# Editing a nanobody against Salmonella FtsQ

A tryptophan near the end of the target sequence stands out at this site, surrounded by framework and loop residues of the starting nanobody. The target is the cell division protein FtsQ from Salmonella enterica.

Target sequence: MLYGPEGSASEVLQGYREMGQVLAKDKFTLKEAAMTARRSWQLTLNNGIKLNLGRGDTMKRLARFVELYPVLQQQAANRWQTD

Starting nanobody: QVQLVESGGGLVQAGGSLRLSCAVSGRTFGILAVGWFRQAPGKEREFVATITWLGGNTLYADSVKGRFTISRDTAKNMVFLQMNSLKIEDTALYYCAVRRVESINPDDPYDDTIYWGQGTQVTVSS

Modelled complex:
Amino acid sequence: MLYGPEGSASEVLQGYREMGQVLAKDKFTLKEAAMTARRSWQLTLNNGIKLNLGRGDTMKRLARFVELYPVLQQQAANRWQTD
Amino acid sequence: QVQLVESGGGLVQAGGSLRLSCAVSGRTFGILAVGWFRQAPGKEREFVATITWLGGNTLYADSVKGRFTISRDTAKNMVFLQMNSLKIEDTALYYCAVRRVESINPDDPYDDTIYWGQGTQVTVSS
């Protein structure tokens, strides 16, 4: 599902395609993409996680998420023994 | 809300095997890691094994390495513990647990939430 302000359909579709390509390199897929009138983005991935990208530098923030997520998983696994 | 239900416990002779299952239901998105813990009477709960949800990377307590194998089925939201070469000292109530997040902002630190099952009893006899 794609969401955006009235008249923004092609802009939302363009962002969906670009973000989808970045995510697909690491086997993530988009379930939903939402853009606000102020061009703030939120994505919902197939695993259900909501990814808040905000506005500006959204592609940079998306690339950071892709790098960060395996680290977050490993940190969570390690924390069982320290918590 | 996340609910965890363990099954597969029972009575087994030393040297035997059991396979534990954990069904995860409710808000099953954002799972980062799952784990198995155990608590014997009069002892503190101890870590047994964990696996990262998507990457499948495992960690084991030294006391179970080579004997126990953790796995998961991400499509069915199931977690498993294969227990081989069971010893009397493996007797305990076994719990599954999940660490989960609801959302991620890459610029901000995350804070996961831990959810626990009610446990399944494993009793090893000689």
């Amino acid at each position: 599902m794609l969401y955006g302000p009235e008249g923004s359909a092609s802009e939302v579709l363009q962002g969906y395609r670009e973000m989808g390509q970045v995510l697909a390199k690491d086997k993530f897929t988009l379930k939903e993409a939402a853009m606000t009138a102020r061009r703030s983005w939120q994505l919902t991935l197939n695993n259900g996680i909501k990814l808040n990208l905000g506005r500006g530098d959204t592609m940079k923030r998306l690339a950071r998420f892709v790098e960060l997520y395996p680290v977050l998983q490993q940190q969570a696994a390690n924390r069982w023994q320290t918590d | 809300q996340v609910q965890l239900v363990e099954s597969g416990g029972g009575l087994v002779q030393a040297g035997g095997s059991l396979r534990l299952s954990c069904a995860v239901s409710g808000r099953t998105f954002g799972i980062l890691a799952v784990g198995w813990f155990r608590q014997a009477p009069g002892k503190e709960r101890e870590f047994v094994a964990t696996i990262t949800w998507l990457g499948g990377n495992t960690l084991y307590a030294d006391s179970v390495k080579g004997r126990f194998t953790i796995s998961r089925d991400t499509a069915k939201n199931m977690v498993f513990l294969q227990m081989n070469s069971l010893k009397i000292e493996d007797t305990a109530l076994y719990y599954c647990a999940v660490r989960r997040v609801e959302s991620i902002n890459p610029d901000d630190p995350y804070d996961d939430t831990i959810y626990w099952g009610q446990g399944t009893q494993v009793t090893v006899s000689s």

All structures are computed, and calculation rather than experiment decides whether an edit strengthens, weakens or maintains binding. Numbering is sequential along each chain, not an antibody scheme. Edited residues belong to the binder, and the partners they touch belong to FtsQ. Each mutant is compared with the parent sequence, the best design so far, and its edits carry forward only if it comes out ahead.

## Phenylalanine and isoleucine in place of Gly30 and Val98

Gly30 in CDR1 grazes Asn47 and Ile49, while Val98 in CDR3 grazes Trp80. Predicted affinity decreases. Phe30 lies against target residues 49 to 51 and Phe65, but binder Ile104 loses its backbone hydrogen bonds to Lys50 and Asn52. The ring may compete with CDR3 for this strand.

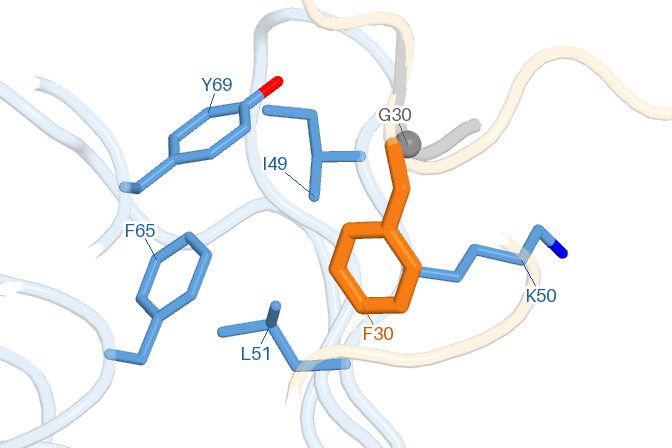
Phenylalanine (orange) in place of Gly30 (gray, overlaid from the old binder), with target Ile49, Lys50, Leu51 and Phe65 in blue. Dashes in these pictures mark polar contacts in a single prediction; the description keeps to bonds found in a majority of the models.

## Serine, lysine and proline in place of Thr52, Gly55 and Val98

In CDR2, Thr52 rests on Gln73 and Gln74, and Gly55 skims Gln73; Val98 skims Trp80. The mutant is predicted to bind worse. Ser52 keeps only Gln73, Lys55 adds little and Pro98 loses contact. Removing threonine's methyl may loosen the fit against the helix.

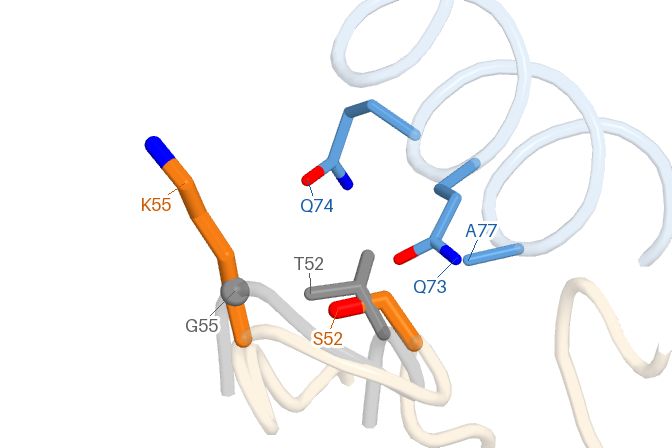
Serine and lysine in place of Thr52 and Gly55, with target Gln73 and Gln74.

## Proline and tyrosine in place of Ala97 and Pro106

In CDR3, Ala97 touches Trp80, and Pro106 meets Leu51, Arg61, Arg64 and Phe65. This pair is expected to enhance affinity and is kept. Pro97 retains Trp80. Tyr106 lies against Leu53, Gly54 and Arg61 and pairs its backbone with Asn52. Binder Asn105 also bonds to Asn52, although Asp107 loses its salt bridge to Arg61. Unlike proline, tyrosine has a backbone NH to donate, which may extend the strand pairing.

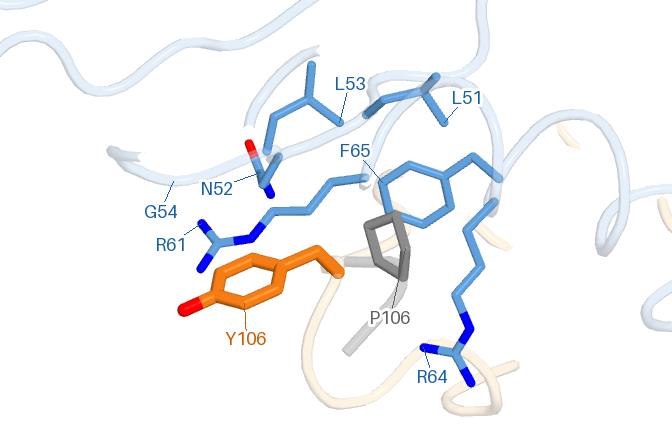
Tyrosine in place of Pro106, with target Asn52, Leu53, Gly54 and Arg61.

## Serine, threonine and two glutamates in place of Leu54, Ser103, Pro109 and Asp112

Leu54 in CDR2 contacts Tyr69 and Gln73. In CDR3, Ser103 grazes Lys50 and Asn52, Pro109 touches Leu68 and Leu72, and Asp112 forms a salt bridge with Arg79. Predicted affinity increases, and all four edits join the parent sequence.

Ser54 adds a hydrogen bond to Gln73, Thr103 leans on Lys50, Glu109 loses contact and Glu112 keeps the bridge. Binder Asp108 gains a salt bridge to Arg64, and Tyr110 a hydrogen bond to Arg79. These polar gains may outweigh the lost packing.

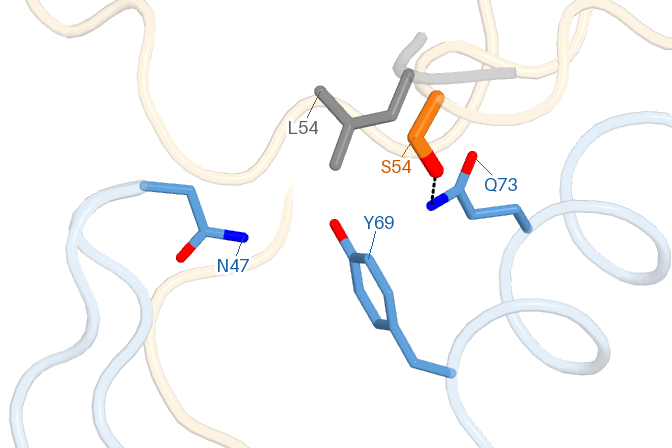
Serine in place of Leu54, with target Tyr69 and Gln73.

## Proline, histidine, methionine and valine in place of Trp53, Asn105, Tyr106 and Glu112

The backbone of Trp53 in CDR2 bonds to Gln73, Asn105 and Tyr106 bond to Asn52, and Glu112 pairs with Arg79. The mutant comes out far behind in the prediction. No reliable binding arrangement emerges, so contacts cannot identify the cause.

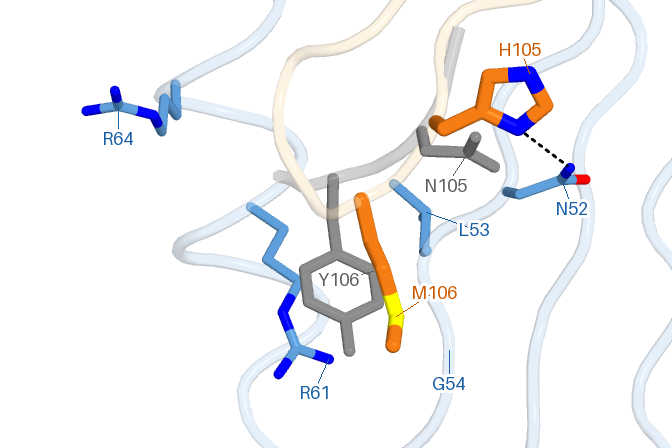
Histidine and methionine in place of Asn105 and Tyr106, with target Asn52 and Arg61.

## Leucines in place of Phe29 and Thr50

Phe29 in CDR1 touches Asn47 and Gly48. Thr50 in CDR2 touches Ala77 and hydrogen-bonds to Trp80. Predicted affinity decreases sharply. Leu29 keeps only Asn47, Leu50 cannot make the hydrogen bond, and framework Phe47 loses Trp80 and Gln81. A small polar side chain probably suits binder position 50 better.

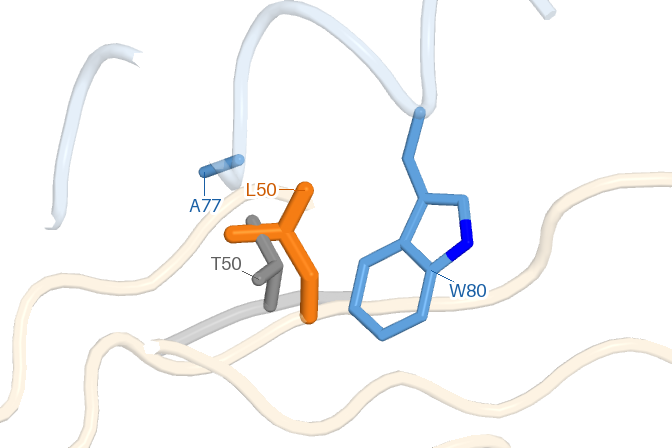
Leucine in place of Thr50, with target Ala77 and Trp80.

## Threonine and glycine in place of Ile104 and Glu112

Ile104 sits against Ile49 and Phe65, while Glu112 pairs with Arg79. The edits are predicted to be very damaging. Thr104 keeps its backbone bonds but loses the nonpolar contacts, and the salt bridges to Arg79 and Arg64 disappear. Either kind of loss could matter.

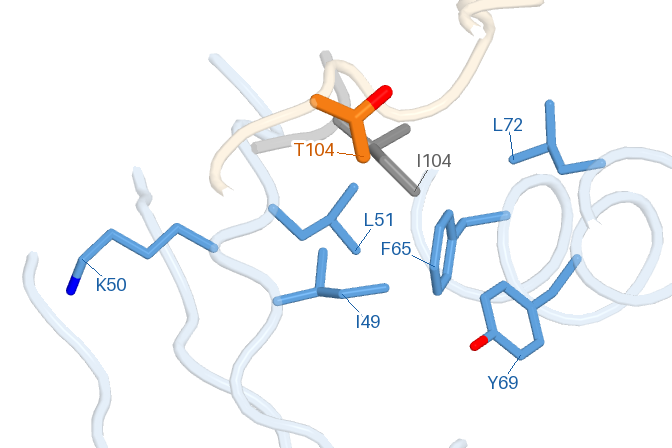
Threonine in place of Ile104, with target Ile49 and Phe65.

## Isoleucine, threonine and phenylalanine in place of Leu32, Ile104 and Asp107

Leu32 in CDR1 meets Tyr69, Gln73 and Ala76; Ile104 meets Ile49 and Phe65; Asp107 grazes Arg64. The mutant is predicted to bind much worse. Ile32 trades Tyr69 for Leu72, Phe107 rests on Arg64, and Thr104 packs only against Leu51. A polar group in this hydrophobic patch is again a plausible cost.

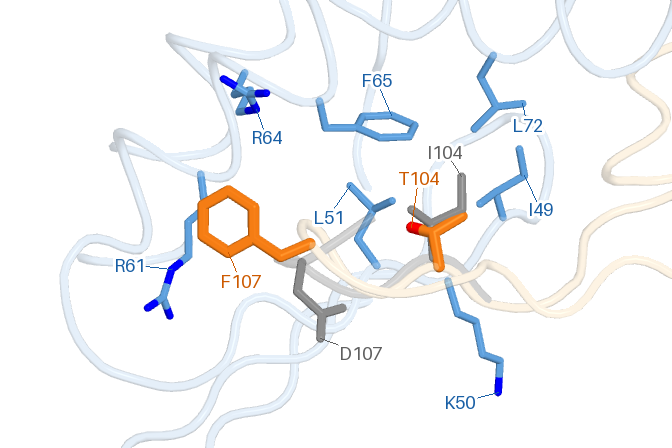
Threonine and phenylalanine in place of Ile104 and Asp107, with target Leu51, Arg64 and Phe65.

## Tyrosine and phenylalanine in place of Leu32 and Pro97

Leu32 lies along the target helix around Gln73, and Pro97 touches Trp80. This pair is expected to reduce affinity greatly. The complex cannot be modelled with confidence, so crowding by the larger rings is only a guess.

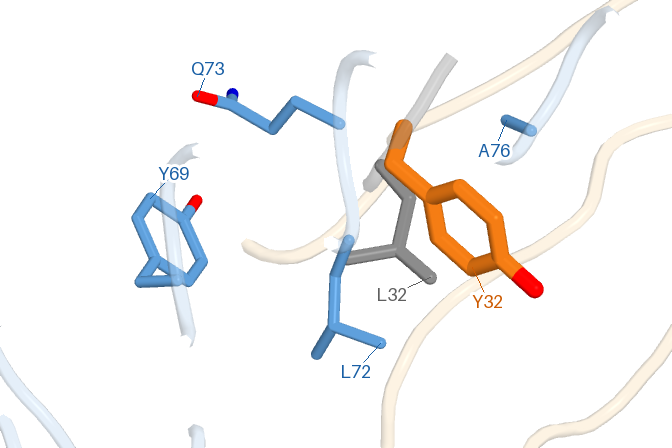
Tyrosine in place of Leu32, with target Tyr69, Gln73 and Ala76.

## Valine, leucine, tryptophan and leucine in place of Leu32, Val34, Gly35 and Val98

Leu32 contacts the same helix, while Val98 and the CDR1 residues Val34 and Gly35 brush Trp80. Predicted affinity falls steeply. The binder's placement is uncertain, though there may be no room for tryptophan at its position 35.

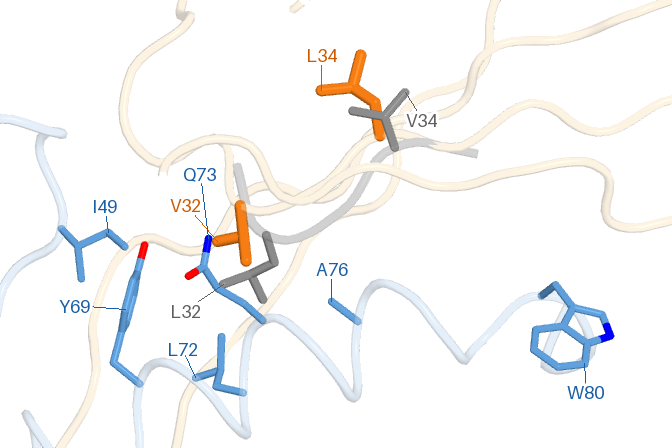
Valine and leucine in place of Leu32 and Val34, with target Tyr69, Ala76 and Trp80.

## Tyrosine, valine and alanine in place of Thr103, Ile104 and Glu112

Thr103 touches Lys50, Ile104 touches Ile49 and Phe65, and Glu112 pairs with Arg79. The prediction puts this mutant far behind. Tyr103 adds a hydrogen bond to Asn52, Val104 exchanges Ile49 for Leu51, and Ala112 loses the salt bridge. The missing charge or shorter hydrophobic side chain may outweigh the new bond.

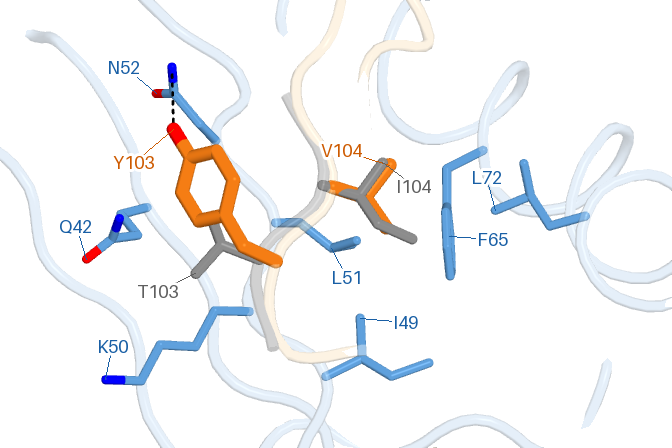
Tyrosine and valine in place of Thr103 and Ile104, with target Lys50, Asn52 and Phe65.

## Threonine and histidine in place of Phe29 and Leu32

Phe29 contacts Asn47 and Gly48, and Leu32 contacts Tyr69, Gln73 and Ala76. The edits are predicted to be tolerated without clear gain, so the parent sequence stays. Thr29 keeps Gly48, while His32 gives up Ala76, reaches Ile49 and hydrogen-bonds to Tyr69. Gains and losses appear to balance.

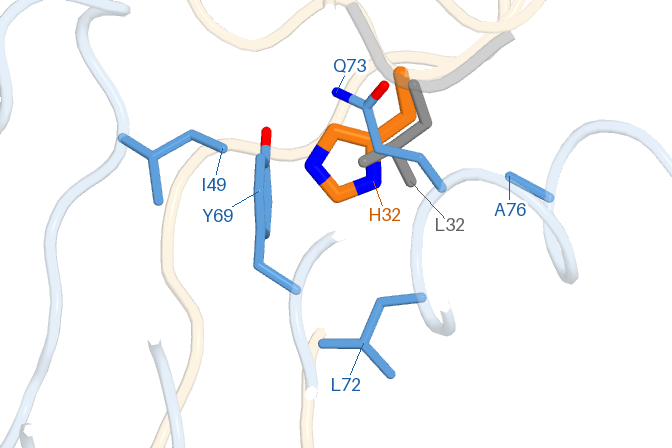
Histidine in place of Leu32, with target Ile49, Tyr69 and Gln73.

## Isoleucine and phenylalanine in place of Val34 and Pro97

Val34 skims Trp80, and Pro97 rests against it. The mutant is predicted to bind worse. Ile34 loses contact, and although Phe97 still meets Trp80, binder Thr50 no longer hydrogen-bonds to it. Added bulk may distort the pocket around the tryptophan.

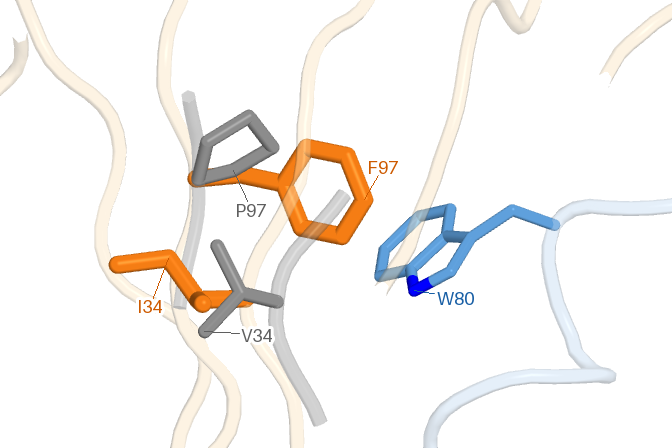
Isoleucine and phenylalanine in place of Val34 and Pro97, with target Trp80.

## Proline and glycine in place of Gly35 and Asn105

Gly35 lightly touches Trp80, and Asn105 hydrogen-bonds to Asn52. A large drop in affinity is expected. Pro35 now presses on Trp80, binder Thr50 loses its hold on that ring, and Gly105 lacks the bond to Asn52. Both ends of the interface may suffer.

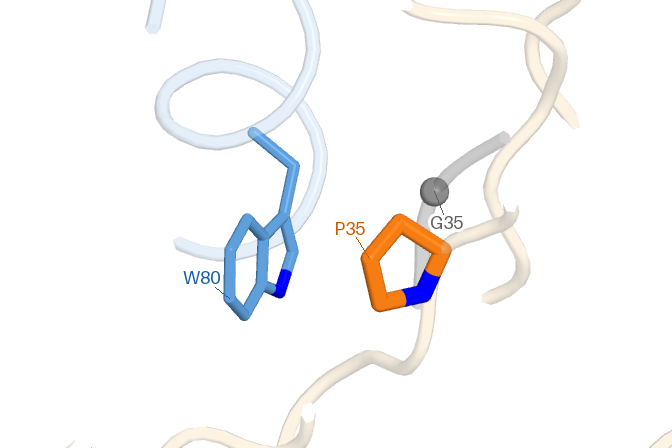
Proline in place of Gly35, with target Trp80.

## Glutamine, alanine and leucine in place of Tyr106, Asp107 and Ile114

In CDR3, Tyr106 covers Leu53, Gly54 and Arg61, Asp107 grazes Arg64, and Ile114 touches Trp80. The mutant comes out behind in the prediction. Gln106 keeps the backbone pairing and bonds to Arg61 but loses Gly54. Ala107 makes no lasting contact, and Leu114 retains Trp80. An aromatic ring may cover the strand better than glutamine does.

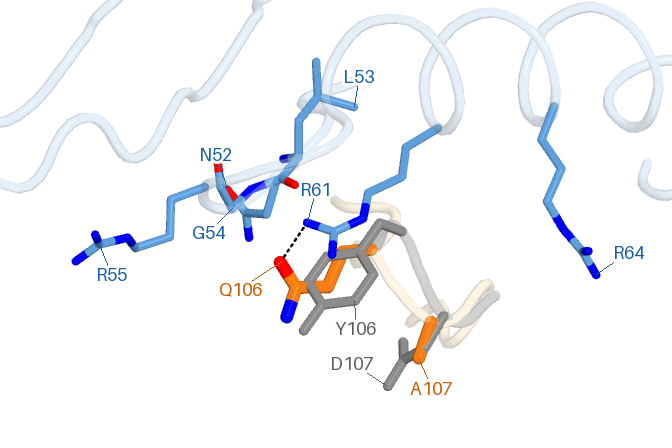
Glutamine and alanine in place of Tyr106 and Asp107, with target Gly54, Arg61 and Arg64.

## Proline and arginine in place of Ala33 and Tyr110

Ala33 in CDR1 fits against Ala76 and Ala77. Tyr110 in CDR3 touches Leu72 and bonds to Arg79. The pair is predicted to be severely damaging. No dependable pose results, but proline might strain CDR1, and arginine might repel target Arg79.

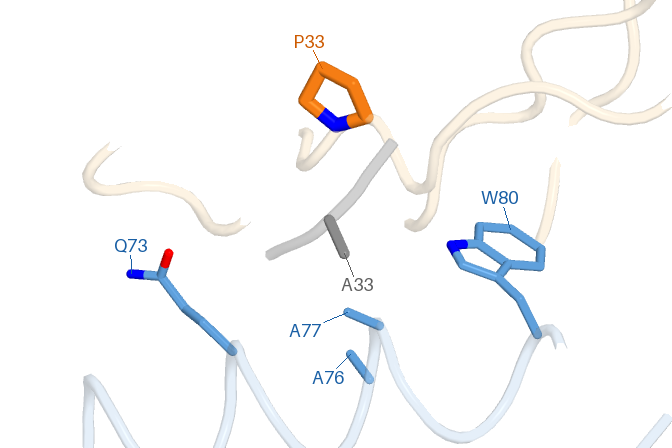
Proline in place of Ala33, overlaid on the parent's pose, with target Ala76 and Ala77.

## Glycine, lysine and proline in place of Thr52, Ile104 and Tyr106

Thr52 meets Gln73 and Gln74, while Ile104 and Tyr106 pair with the target strand at Lys50 and Asn52. Predicted affinity decreases greatly. The model is too uncertain to show contacts. Chemically, lysine would bring charge to a nonpolar patch, and proline would remove a backbone donor.

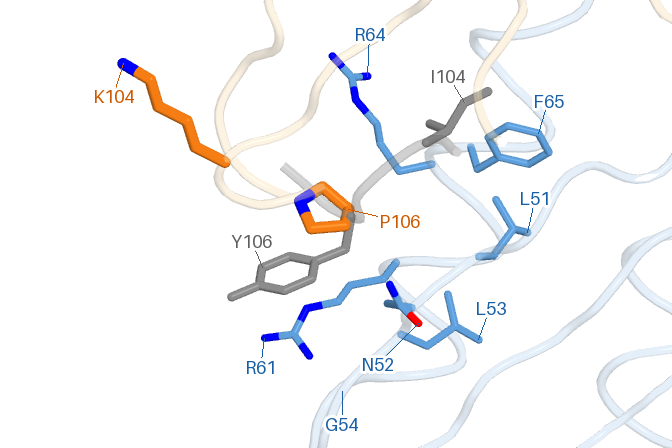
Lysine and proline in place of Ile104 and Tyr106, with target Leu51, Asn52 and Phe65.

## Glutamate, serine and asparagine in place of Arg100, Glu102 and Asp107

In CDR3, Arg100 has no lasting partner, Glu102 pairs its backbone with Lys50, and Asp107 grazes Arg64. The mutant is predicted to bind better and becomes the parent sequence. Ser102 keeps the backbone bond, Glu100 and Asn107 make no stable contact, and binder Ile104 regains Leu51. These modest shifts do not clearly explain the gain.

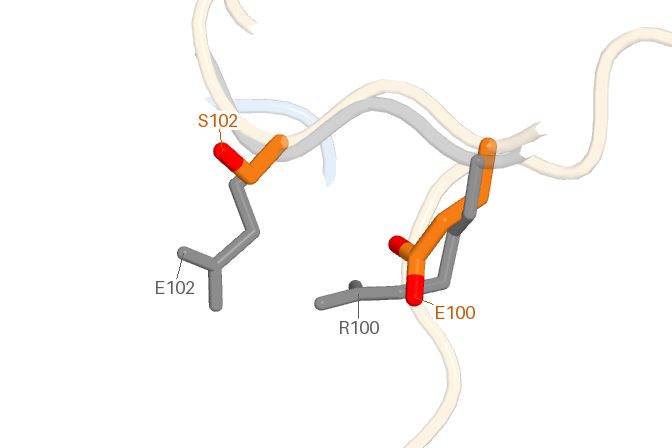
Glutamate and serine in place of Arg100 and Glu102, with no target residue near enough to draw.

## Leucine, phenylalanine, arginine and phenylalanine in place of Thr52, Pro97, Thr103 and Tyr106

Thr52 touches Gln73 and Gln74, Pro97 meets Trp80, Thr103 meets Lys50, and Tyr106 covers Leu53, Gly54 and Arg61. The edits are expected to reduce affinity sharply. Phe97, Arg103 and Phe106 keep those partners, while Leu52 trades Gln74 for Ala77. Binder Thr50 and Trp53 lose their hydrogen bonds to Trp80 and Gln73, suggesting that bulk at position 52 or 97 unseats CDR2.

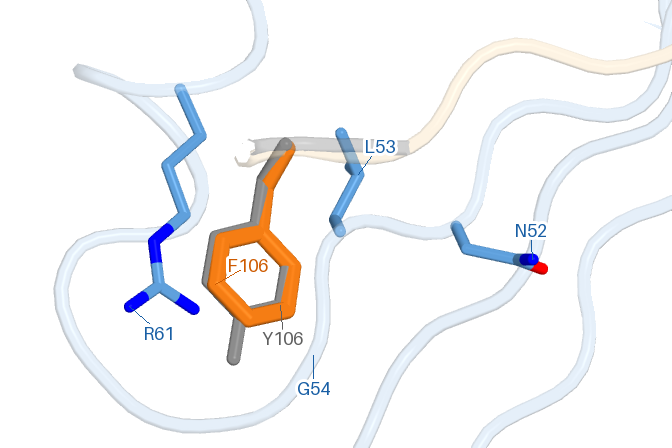
Phenylalanine in place of Tyr106, with target Asn52, Leu53, Gly54 and Arg61.

## The final design and what FtsQ asks of a binder

The best design carries Ser54, Pro97, Glu100, Ser102, Thr103, Tyr106, Asn107, Glu109 and Glu112. It is predicted to bind far better than the starting nanobody, with a confidently modelled interface. Because the edits arrive in groups, none earns the credit alone.

Final sequence: QVQLVESGGGLVQAGGSLRLSCAVSGRTFGILAVGWFRQAPGKEREFVATITWSGGNTLYADSVKGRFTISRDTAKNMVFLQMNSLKIEDTALYYCPVREVSTINYNDEYDETIYWGQGTQVTVSS

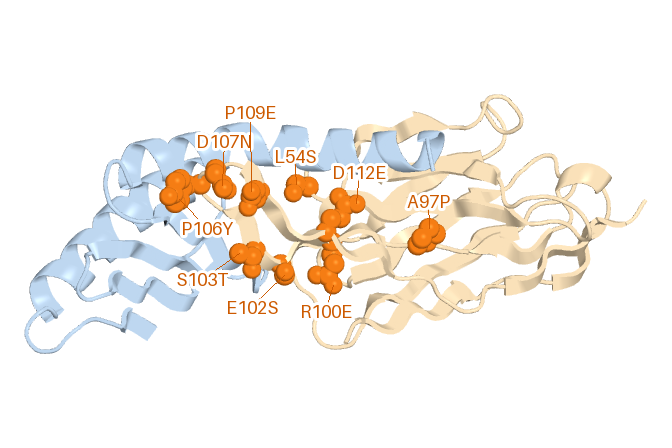
The final complex, with FtsQ pale blue, the nanobody pale orange and side chains that differ from the start as orange spheres.

The predictions favor a snug pocket for target Trp80, lined by binder Phe37, Phe47, Arg99 and Ile114, with a small hydrogen-bonding side chain at 50, a compact one at 97 and glycine at 35. Along the helix they favor binder Ala33, Thr52 and a polar Ser54, while position 32 accepts leucine or histidine.

At the target strand they favor backbone pairing through binder positions 102, 104 and 106, with hydrophobic isoleucine at 104, an amide at 105 and an aromatic ring at 106. Acidic side chains at 108 and 112 complement target Arg64 and Arg79. The mutants predicted to bind worse suggest avoiding extra bulk around Trp80, polarity at binder position 104, proline at 106 and loss of the negative charge at 112.